Engineer: The site on this PD-(D/E)XK nuclease family protein from Amycolatopsis mixes acidic and basic side chains with glycine-rich loops, where there is little but backbone to grip. How does an antibody Fv meet both kinds of surface?

The target is: MTAGTAATADAITGLLTGYTFTWTNEGELAGQLAAVLSAAGIDVRREARLGPRCRIDLLTGRVGIEVKVKGTAEDVARQLQRYAATGAVDELVLATTRAAHRDMPAELGGVPVTVAYLVHLA

The starting Fv is: VH: QVQLQQPGAEVVKPGASVRLSCKASGYTFTSPWFNWVKQRPGQGLEWIGNINLRKGVTNHNEKFKSKATLTADTSSSTAYMQLSSLTSDDSAVYYCARPIRGAYGLVYWGQGTTLTVSS VL: DVQMTQSPASLSVSVGETVTITCRASENIYNNLAWYQQKQGKSPQLLVYAASRLEAGVPSRFSGSGSGTQYSLKINSLQSEDFGSYYCQHDYFPPYTFGSGTKLEIK

Predicted starting complex, target first:
């Protein structure tokens, strides 16, 4: 493991929302988020397992980050609730390009949820 | 500062059940997950399971799934573990432990409860 | 489930020596590994987290290393207060299993 620090969901959200992004798909966007976090000294793993049948886009310490460019808020909430139930995370960040996801509940499954609304480069 | 308070000792008869407690006090930047750990005399540490204090969701080591029932009382910040059908193999020290919120490693440990199952 | 294999089971060493304790995980745990010290009659105490990060207040003579499935705890210039038991534990995802432990005895 490289020398990194565990960051809070609020710190991650504040960092990510300070950038603009371009993307053609979720994988590309997740890569850009990982690069931003790494440049800030936050050690992050991509496609991290939270359990036998459960993977999240990015994980640093016990803070999970899920990247979304599509999908309904209801489907995303169900996915985040599955992550929360794993016991592997203390906080979740939803990094989303969808304005509809901004109203995500602040807690799912006993785990706080913070929304990082990502802005496209104009 | 975070403290995890556990009773020092419990003595129970074989076949009975016991409920062990772990009360958290202090700073609020702790993980919502309480972990339970068993240590038999002269033996190593075994992870039993954890529980989310805010919602009651649990994860167990399969070895302990039928033996240990984990519950929580959010209003008193207390995690509970009930051990059923007690045998001499259940005689051990039982610890509760928590990580710092968002970080690795179990930083906060209770002092442990010594459970003695006597015939 | 991830299993942890810890060695050696015990060591008898002199003050001033250097000690290495190893843990092997049954699969890649991506540096999700912690080391604990337990002195007789006391609760375990966290020494190292994330494989190589020293917990606050832990002497610099302790260091953790490794990646993938192989991890080590090193104690340089052993002190008399270092005797006790040492455990690794993965914190990849539940169940969070421990290694079997290493008892460190001072000659």
């Amino acid at each position: 493991m490289t020398a990194g620090t565990a960051a809070t969901a609020d710190a991650i959200t504040g960092l990510l929302t300070g950038y603009t992004f371009t993307w053609t798909n979720e994988g590309e966007l997740a890569g850009q988020l990982a690069a931003v976090l790494s440049a800030a000294g936050i050690d992050v793993r991509r496609e991290a397992r939270l359990g036998p049948r459960c993977r999240i886009d990015l994980l640093t310490g016990r803070v999970g980050i899920e990247v979304k460019v599509k999908g309904t808020a209801e489907d995303v909430a169900r996915q985040l609730q599955r992550y929360a139930a794993t016991g592997a995370v203390d906080e979740l960040v939803l990094a989303t390009t969808r304005a509809a996801h901004r109203d995500m509940p602040a807690e799912l499954g006993g785990v706080p949820v913070t929304v990082a609304y990502l802005v496209h480069l104009a | 500062q975070v403290q995890l308070q556990q009773p020092g000792a419990e003595v129970v008869k074989p076949g009975a059940s016991v409920r062990l407690s772990c009360k958290a006090s202090g700073y609020t930047f702790t993980s919502p997950w309480f972990n339970w750990v068993k240590q038999r005399p002269g033996q190593g540490l075994e992870w039993i399971g954890n529980i989310n204090l805010r919602k009651g969701v649990t994860n167990h080591n399969e070895k302990f799934k039928s033996k240990a029932t984990l519950t929580a009382d959010t209003s008193s910040s207390t995690a509970y573990m009930q051990l059923s059908s007690l045998t001499s193999d259940d005689s051990a020290v039982y610890y509760c432990a928590r990580p710092i919120r968002g970080a690795y490693g179990l930083v906060y440990w209770g002092q442990g409860t010594t459970l003695t199952v006597s015939s | 489930d991830v299993q942890m294999t810890q060695s050696p089971a015990s060591l008898s060493v002199s003050v001033g020596e250097t000690v290495t304790i190893t843990c092997r995980a049954s699969e890649n745990i991506y540096n999700n590994l912690a080391w604990y010290q337990q002195k007789q009659g006391k609760s375990p105490q966290l020494l190292v987290y994330a494989a190589s990060r020293l917990e606050a207040g832990v002497p610099s003579r302790f260091s953790g290393s490794g990646s993938g499935t192989q991890y080590s705890l090193k104690i340089n210039s052993l002190q008399s207060e270092d005797f006790g038991s040492y455990y690794c534990q993965h914190d990849y995802f539940p169940p969070y299993t421990f290694g079997s432990g290493t008892k460190l005895e001072i000659k």

Analyst: It starts with salt bridges, backbone hydrogen bonds and aromatic packing. All structures and outcomes here are computed, not measured. Numbering is sequential along each chain, and each variant is compared with the parent, the best design so far.

Engineer: Is heavy-chain Asn52→Tyr/light-chain Phe93→Asn a stronger binder than the parent?

Analyst: No, it is predicted to be far weaker, with no reliable binding pose. Asn52 hydrogen-bonds to the backbone of target Gly110, where tyrosine may be too bulky. Phe93 lies along target Arg49 through Pro52, a stretch asparagine would cover poorly. Either could be responsible.

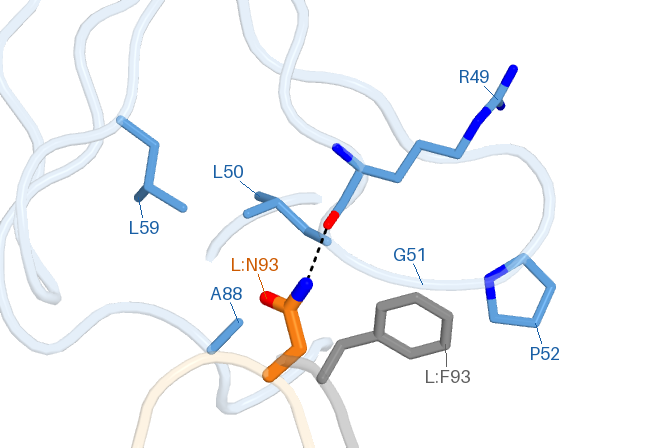
Light-chain Phe93→Asn by target Arg49 through Pro52, with the old side chain gray, the new one orange and target residues blue. In every panel, a dashed line is a polar contact in that particular model; the description keeps to bonds found in a majority of the models.

Engineer: Would heavy-chain Ser31→His/Arg101→Lys help or hurt?

Analyst: Hurt badly, in the prediction; the complex becomes uncertain. Ser31 hydrogen-bonds to target Asp90, and Arg101 forms a salt bridge with neighbouring Glu91. Lysine keeps the charge but lacks arginine's flat, branched tip, while histidine may not fit serine's space.

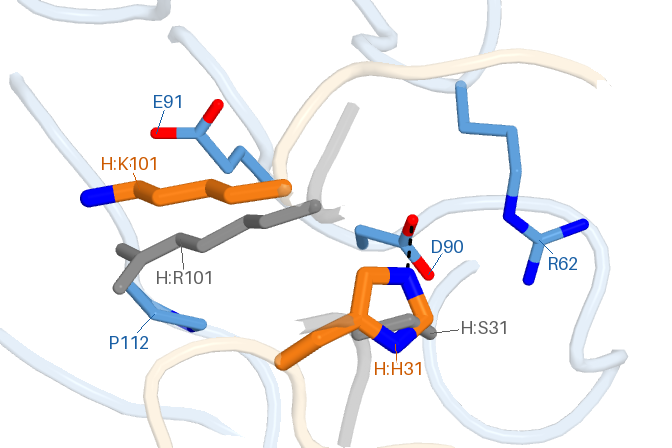
Heavy-chain Ser31→His/Arg101→Lys near target Asp90 and Glu91.

Engineer: What is your verdict on heavy-chain Trp33→His/Gly102→His?

Analyst: A large predicted hindrance, leaving no convincing pose. Trp33 rests on target Gly87 and hydrogen-bonds to the Val89 backbone. Gly102 bonds through its own backbone to target Arg62 and Asp90. Histidine plausibly offers too little surface at the first position and too much bulk at the second.

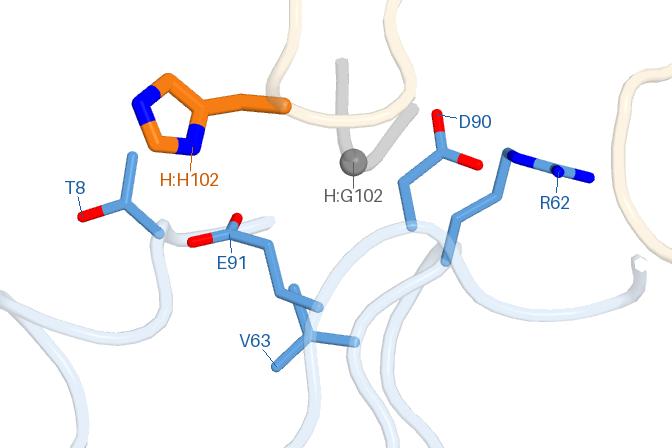
Heavy-chain Gly102→His near target Arg62, Asp90 and Glu91.

Engineer: Would you expect heavy-chain Ile100→Asn/light-chain Pro94→Lys to loosen the hold?

Analyst: Yes, the modelled hold loosens greatly, and the Fv's placement is unclear. Ile100 only grazes target Asp90, though it may support its own loop. Pro94 sits against target Gly87, and flexible lysine could undo that close fit.

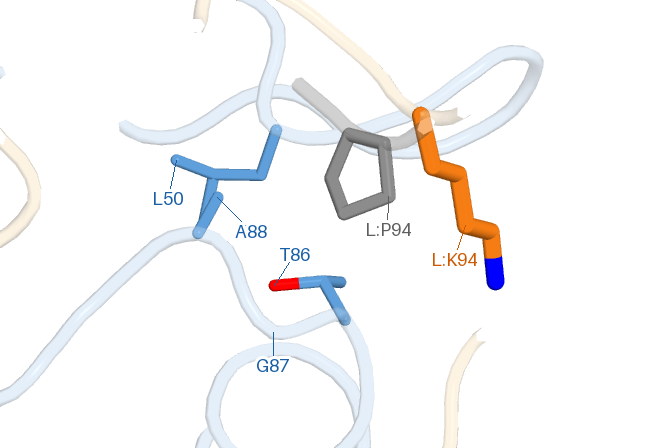
Light-chain Pro94→Lys, laid onto the parent's pose, near target Gly87 and Ala88.

Engineer: Does heavy-chain Trp33→Asn/light-chain Pro94→Tyr bind more strongly than the parent?

Analyst: No, it is computed to be much weaker, without a trustworthy pose. Both original residues press on target Gly87. A glycine leaves backbone exposed for a ring to lie against, so changing both rings probably spoils the match to this loop.

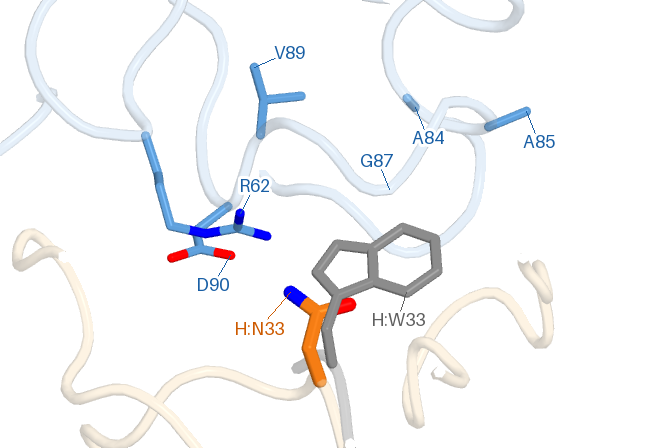
Heavy-chain Trp33→Asn, laid onto the parent's pose, near target Gly87 and Val89.

Engineer: Does heavy-chain Val107→Pro/light-chain Phe93→Tyr help or hurt the interaction?

Analyst: It helps, by prediction, and becomes the parent. Tyr93 covers the same target stretch as phenylalanine, Arg49 through Pro52, and light-chain Pro94 now also meets target Ala88. Neither residue at heavy-chain 107 makes lasting target contact, though proline may stiffen CDR-H3. The credit cannot be divided.

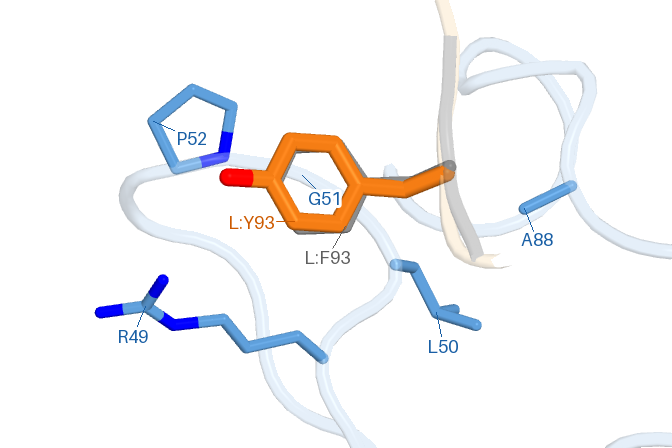
Light-chain Phe93→Tyr by target Arg49 through Pro52 and Ala88.

Engineer: Is heavy-chain Pro32→Ser/Tyr104→Asp a help, a hindrance or neither?

Analyst: A severe predicted hindrance, with no dependable pose. Pro32 leans on target Asp90, while Tyr104 lies against Gly61 and hydrogen-bonds to its backbone. Serine may relax CDR-H1, and aspartate may be too short to cover the glycine.

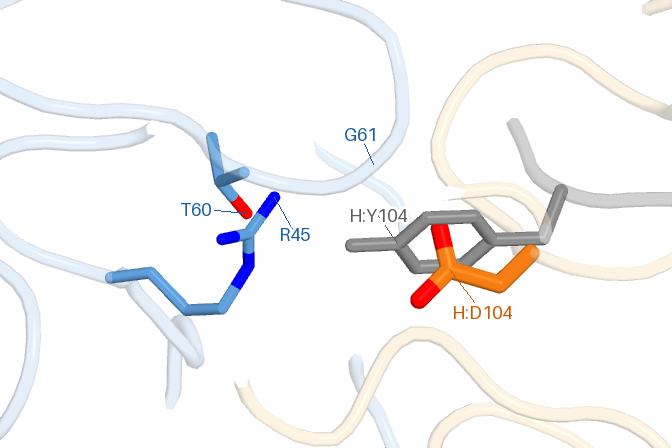
Heavy-chain Tyr104→Asp near target Arg45, Thr60 and Gly61.

Engineer: Should light-chain Arg53→Gln/Tyr93→Arg loosen the grip?

Analyst: Yes, sharply, according to the prediction, which finds no settled arrangement. Arg53 hydrogen-bonds to the backbone of target Ala3, which glutamine may not reach. Replacing Tyr93 removes the ring and could put a positive charge beside target Arg49.

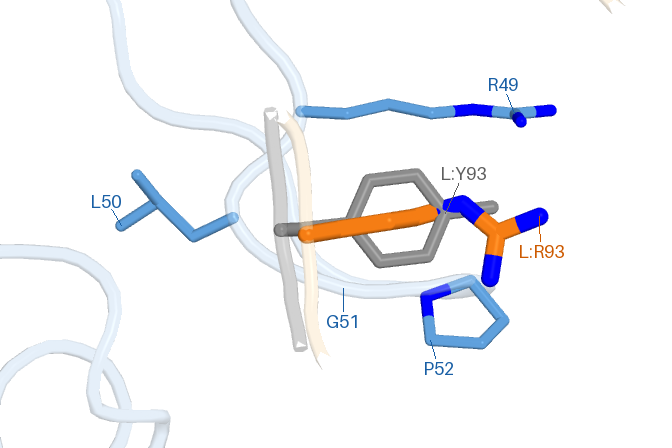
Light-chain Tyr93→Arg, laid onto the parent's pose, by target Arg49 through Pro52.

Engineer: Is heavy-chain Tyr104→Arg/light-chain Tyr30→Gly stronger than the parent?

Analyst: Yes, it is predicted to be stronger, and both mutations carry forward. Arg104 still lies against target Gly61, though the hydrogen bond goes. Gly30 gives up most of tyrosine's contact with target Arg45. Meanwhile light-chain Asn31 gains a hydrogen bond to target Asp43, and light-chain Tyr92 gains bonds to Arg45 and the Arg49 backbone. Removing the ring at 30 may let these neighbours settle in, but neither mutation is tested alone.

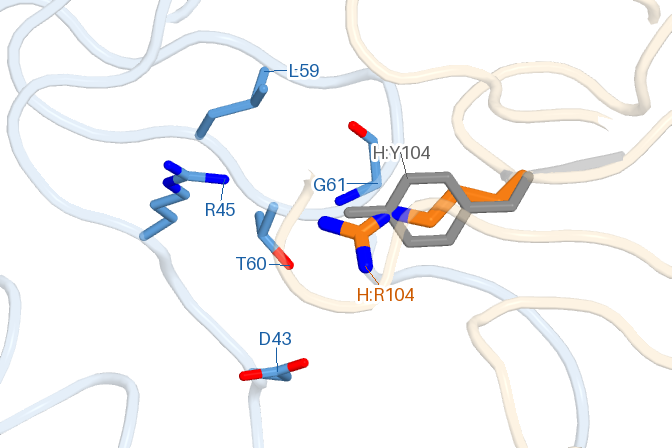
Heavy-chain Tyr104→Arg near target Asp43, Arg45 and Gly61.

Engineer: Would heavy-chain Ile100→Tyr/Ala103→Leu help or hurt?

Analyst: Hurt, in the model. Ala103 only brushes target Ala6, Arg62 and Asp90, whereas leucine packs against Ala3 and Ala6. Tyr100 skims target Arg62 and Asp90, adding little over isoleucine. These contacts do not explain the decline.

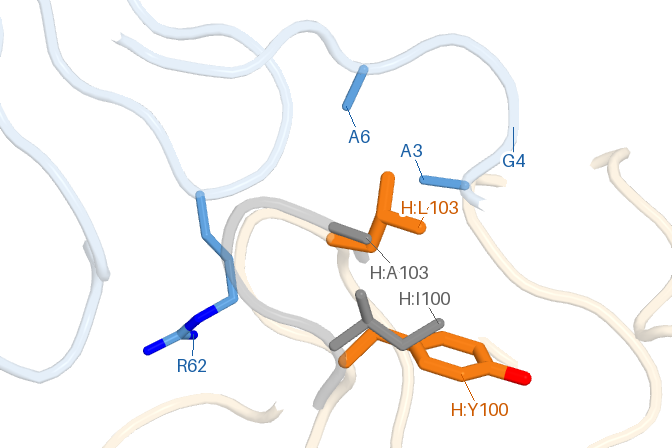
Heavy-chain Ile100→Tyr/Ala103→Leu near target Ala3, Ala6 and Arg62.

Engineer: And your verdict on heavy-chain Lys55→Asp/Ala103→Leu?

Analyst: A major predicted hindrance, with the pose left unresolved. Lys55 rests on target Gly109, in the loop carrying Glu107, so aspartate might lose packing and meet repulsion. Leu103 keeps a pose in the previous variant, which casts suspicion on Asp55.

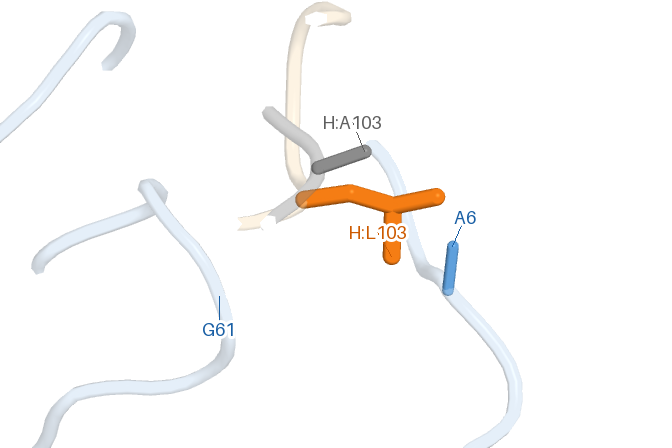
Heavy-chain Ala103→Leu near target Ala6 and Gly61.

Engineer: Do you expect heavy-chain Ala103→Leu/Leu106→Phe to loosen the hold?

Analyst: No, the computed hold is about unchanged, so the parent stays. Leu103 meets target Ala6, and heavy-chain Arg104 picks up Arg62. Position 106 has no consistent target contact with either residue. Leu103 therefore looks tolerable, suggesting that its partners drive the earlier losses.

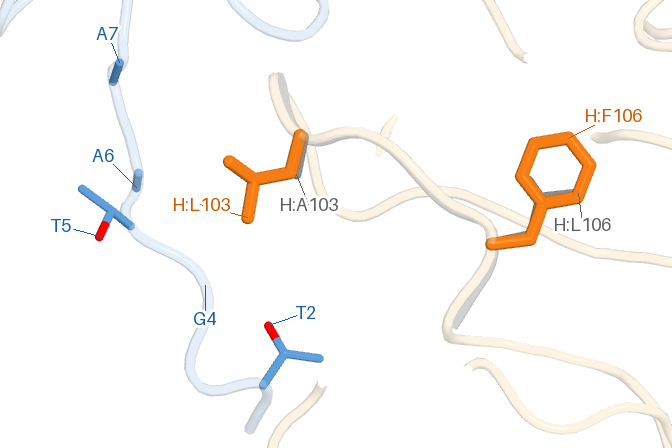
Heavy-chain Ala103→Leu/Leu106→Phe near target Gly4, Thr5 and Ala6.

Engineer: Is heavy-chain Ile100→Tyr/light-chain Tyr92→Glu a stronger binder?

Analyst: No, it is predicted to be weaker. Glutamate might seem suited to target Arg45 and Arg49, but it loses Tyr92's packing and hydrogen bonds there, only grazing Arg49 and Ala88. Light-chain Asn31 also lets go of target Asp43, and Pro94 of Ala88. Tyr100 stays marginal at target Asp90, yet appears in another weaker variant and may share the blame.

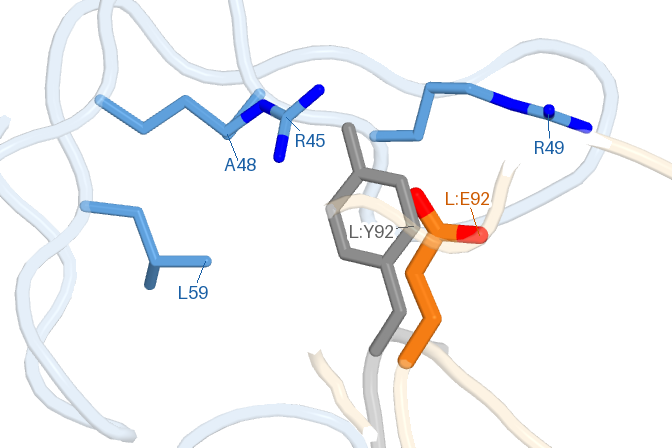
Light-chain Tyr92→Glu near target Arg45 and Arg49.

Engineer: Does light-chain Asn28→Asp/Asn31→His help or hurt?

Analyst: Neither, really, in the prediction, and the parent stays. Asp28 trades a backbone hydrogen bond to target Arg45 for a salt bridge, and His31 preserves the bond to target Asp43. Exposed salt bridges often gain little, because water already satisfies the charges.

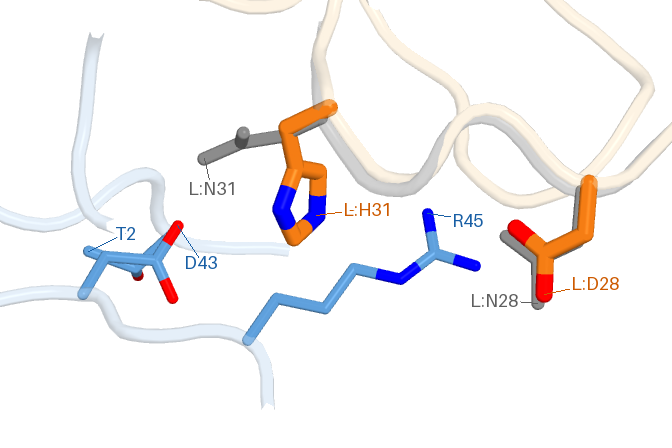
Light-chain Asn28→Asp/Asn31→His near target Asp43 and Arg45.

Engineer: How do you judge heavy-chain Pro32→Tyr/Gly102→Ile?

Analyst: As a large predicted hindrance, with no credible pose. Pro32 contacts target Asp90, and Gly102's backbone bonds to Asp90 and Arg62. Both replacements add bulk where the chains approach closely, so crowding is a reasonable inference.

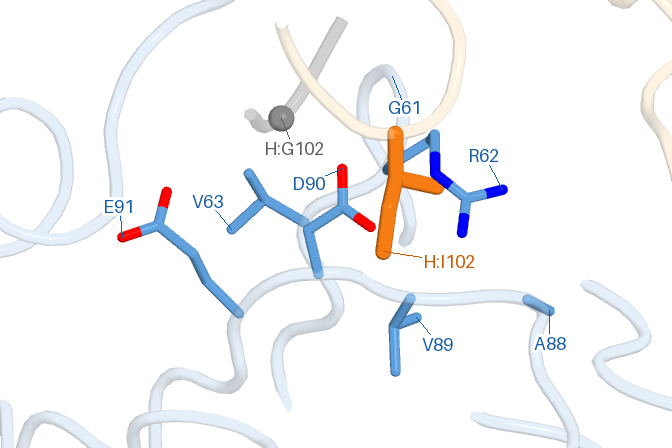
Heavy-chain Gly102→Ile, laid onto the parent's pose, near target Arg62, Val63 and Asp90.

Engineer: Which design is best overall?

Analyst: The one carrying heavy-chain Tyr104→Arg/Val107→Pro and light-chain Tyr30→Gly/Phe93→Tyr. It is predicted to bind far better than the start, with a confidently modelled interface.

Its sequence is: VH: QVQLQQPGAEVVKPGASVRLSCKASGYTFTSPWFNWVKQRPGQGLEWIGNINLRKGVTNHNEKFKSKATLTADTSSSTAYMQLSSLTSDDSAVYYCARPIRGARGLPYWGQGTTLTVSS VL: DVQMTQSPASLSVSVGETVTITCRASENIGNNLAWYQQKQGKSPQLLVYAASRLEAGVPSRFSGSGSGTQYSLKINSLQSEDFGSYYCQHDYYPPYTFGSGTKLEIK

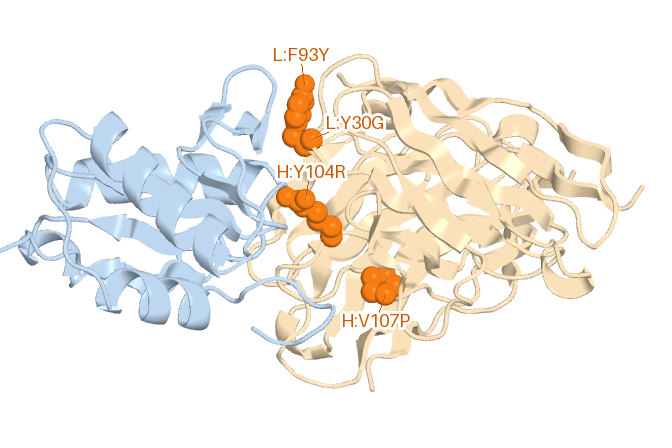
The final complex, with the target pale blue, the binder pale orange and side chains that differ from the start as orange spheres.

Engineer: What does this target want from a binder?

Analyst: The predictions favor a close fit around target Gly87 through Glu91, with heavy-chain Ser31, Pro32, Trp33 and Gly102 and light-chain Pro94 left intact. Light-chain Tyr96 adds hydrogen bonds to target Arg62 and Gly87. Heavy-chain Arg101 and Arg54 answer target Glu91 and Glu107, while Asn52 and Lys55 meet the Gly109–Gly110 loop.

Around target Arg45 and Arg49, they favor aromatic rings at light-chain 92 and 93, supported by Glu27's salt bridge and a hydrogen-bond donor at 31 for target Asp43. A long side chain at heavy-chain 104 suits target Gly61, and arginine there does well together with glycine at light-chain 30.

They disfavor bulk at heavy-chain 102, replacing heavy-chain Ile100, aspartate at heavy-chain 55 or 104, and trading the light-chain rings for charges. Because every mutation comes paired, each single-position preference remains an inference.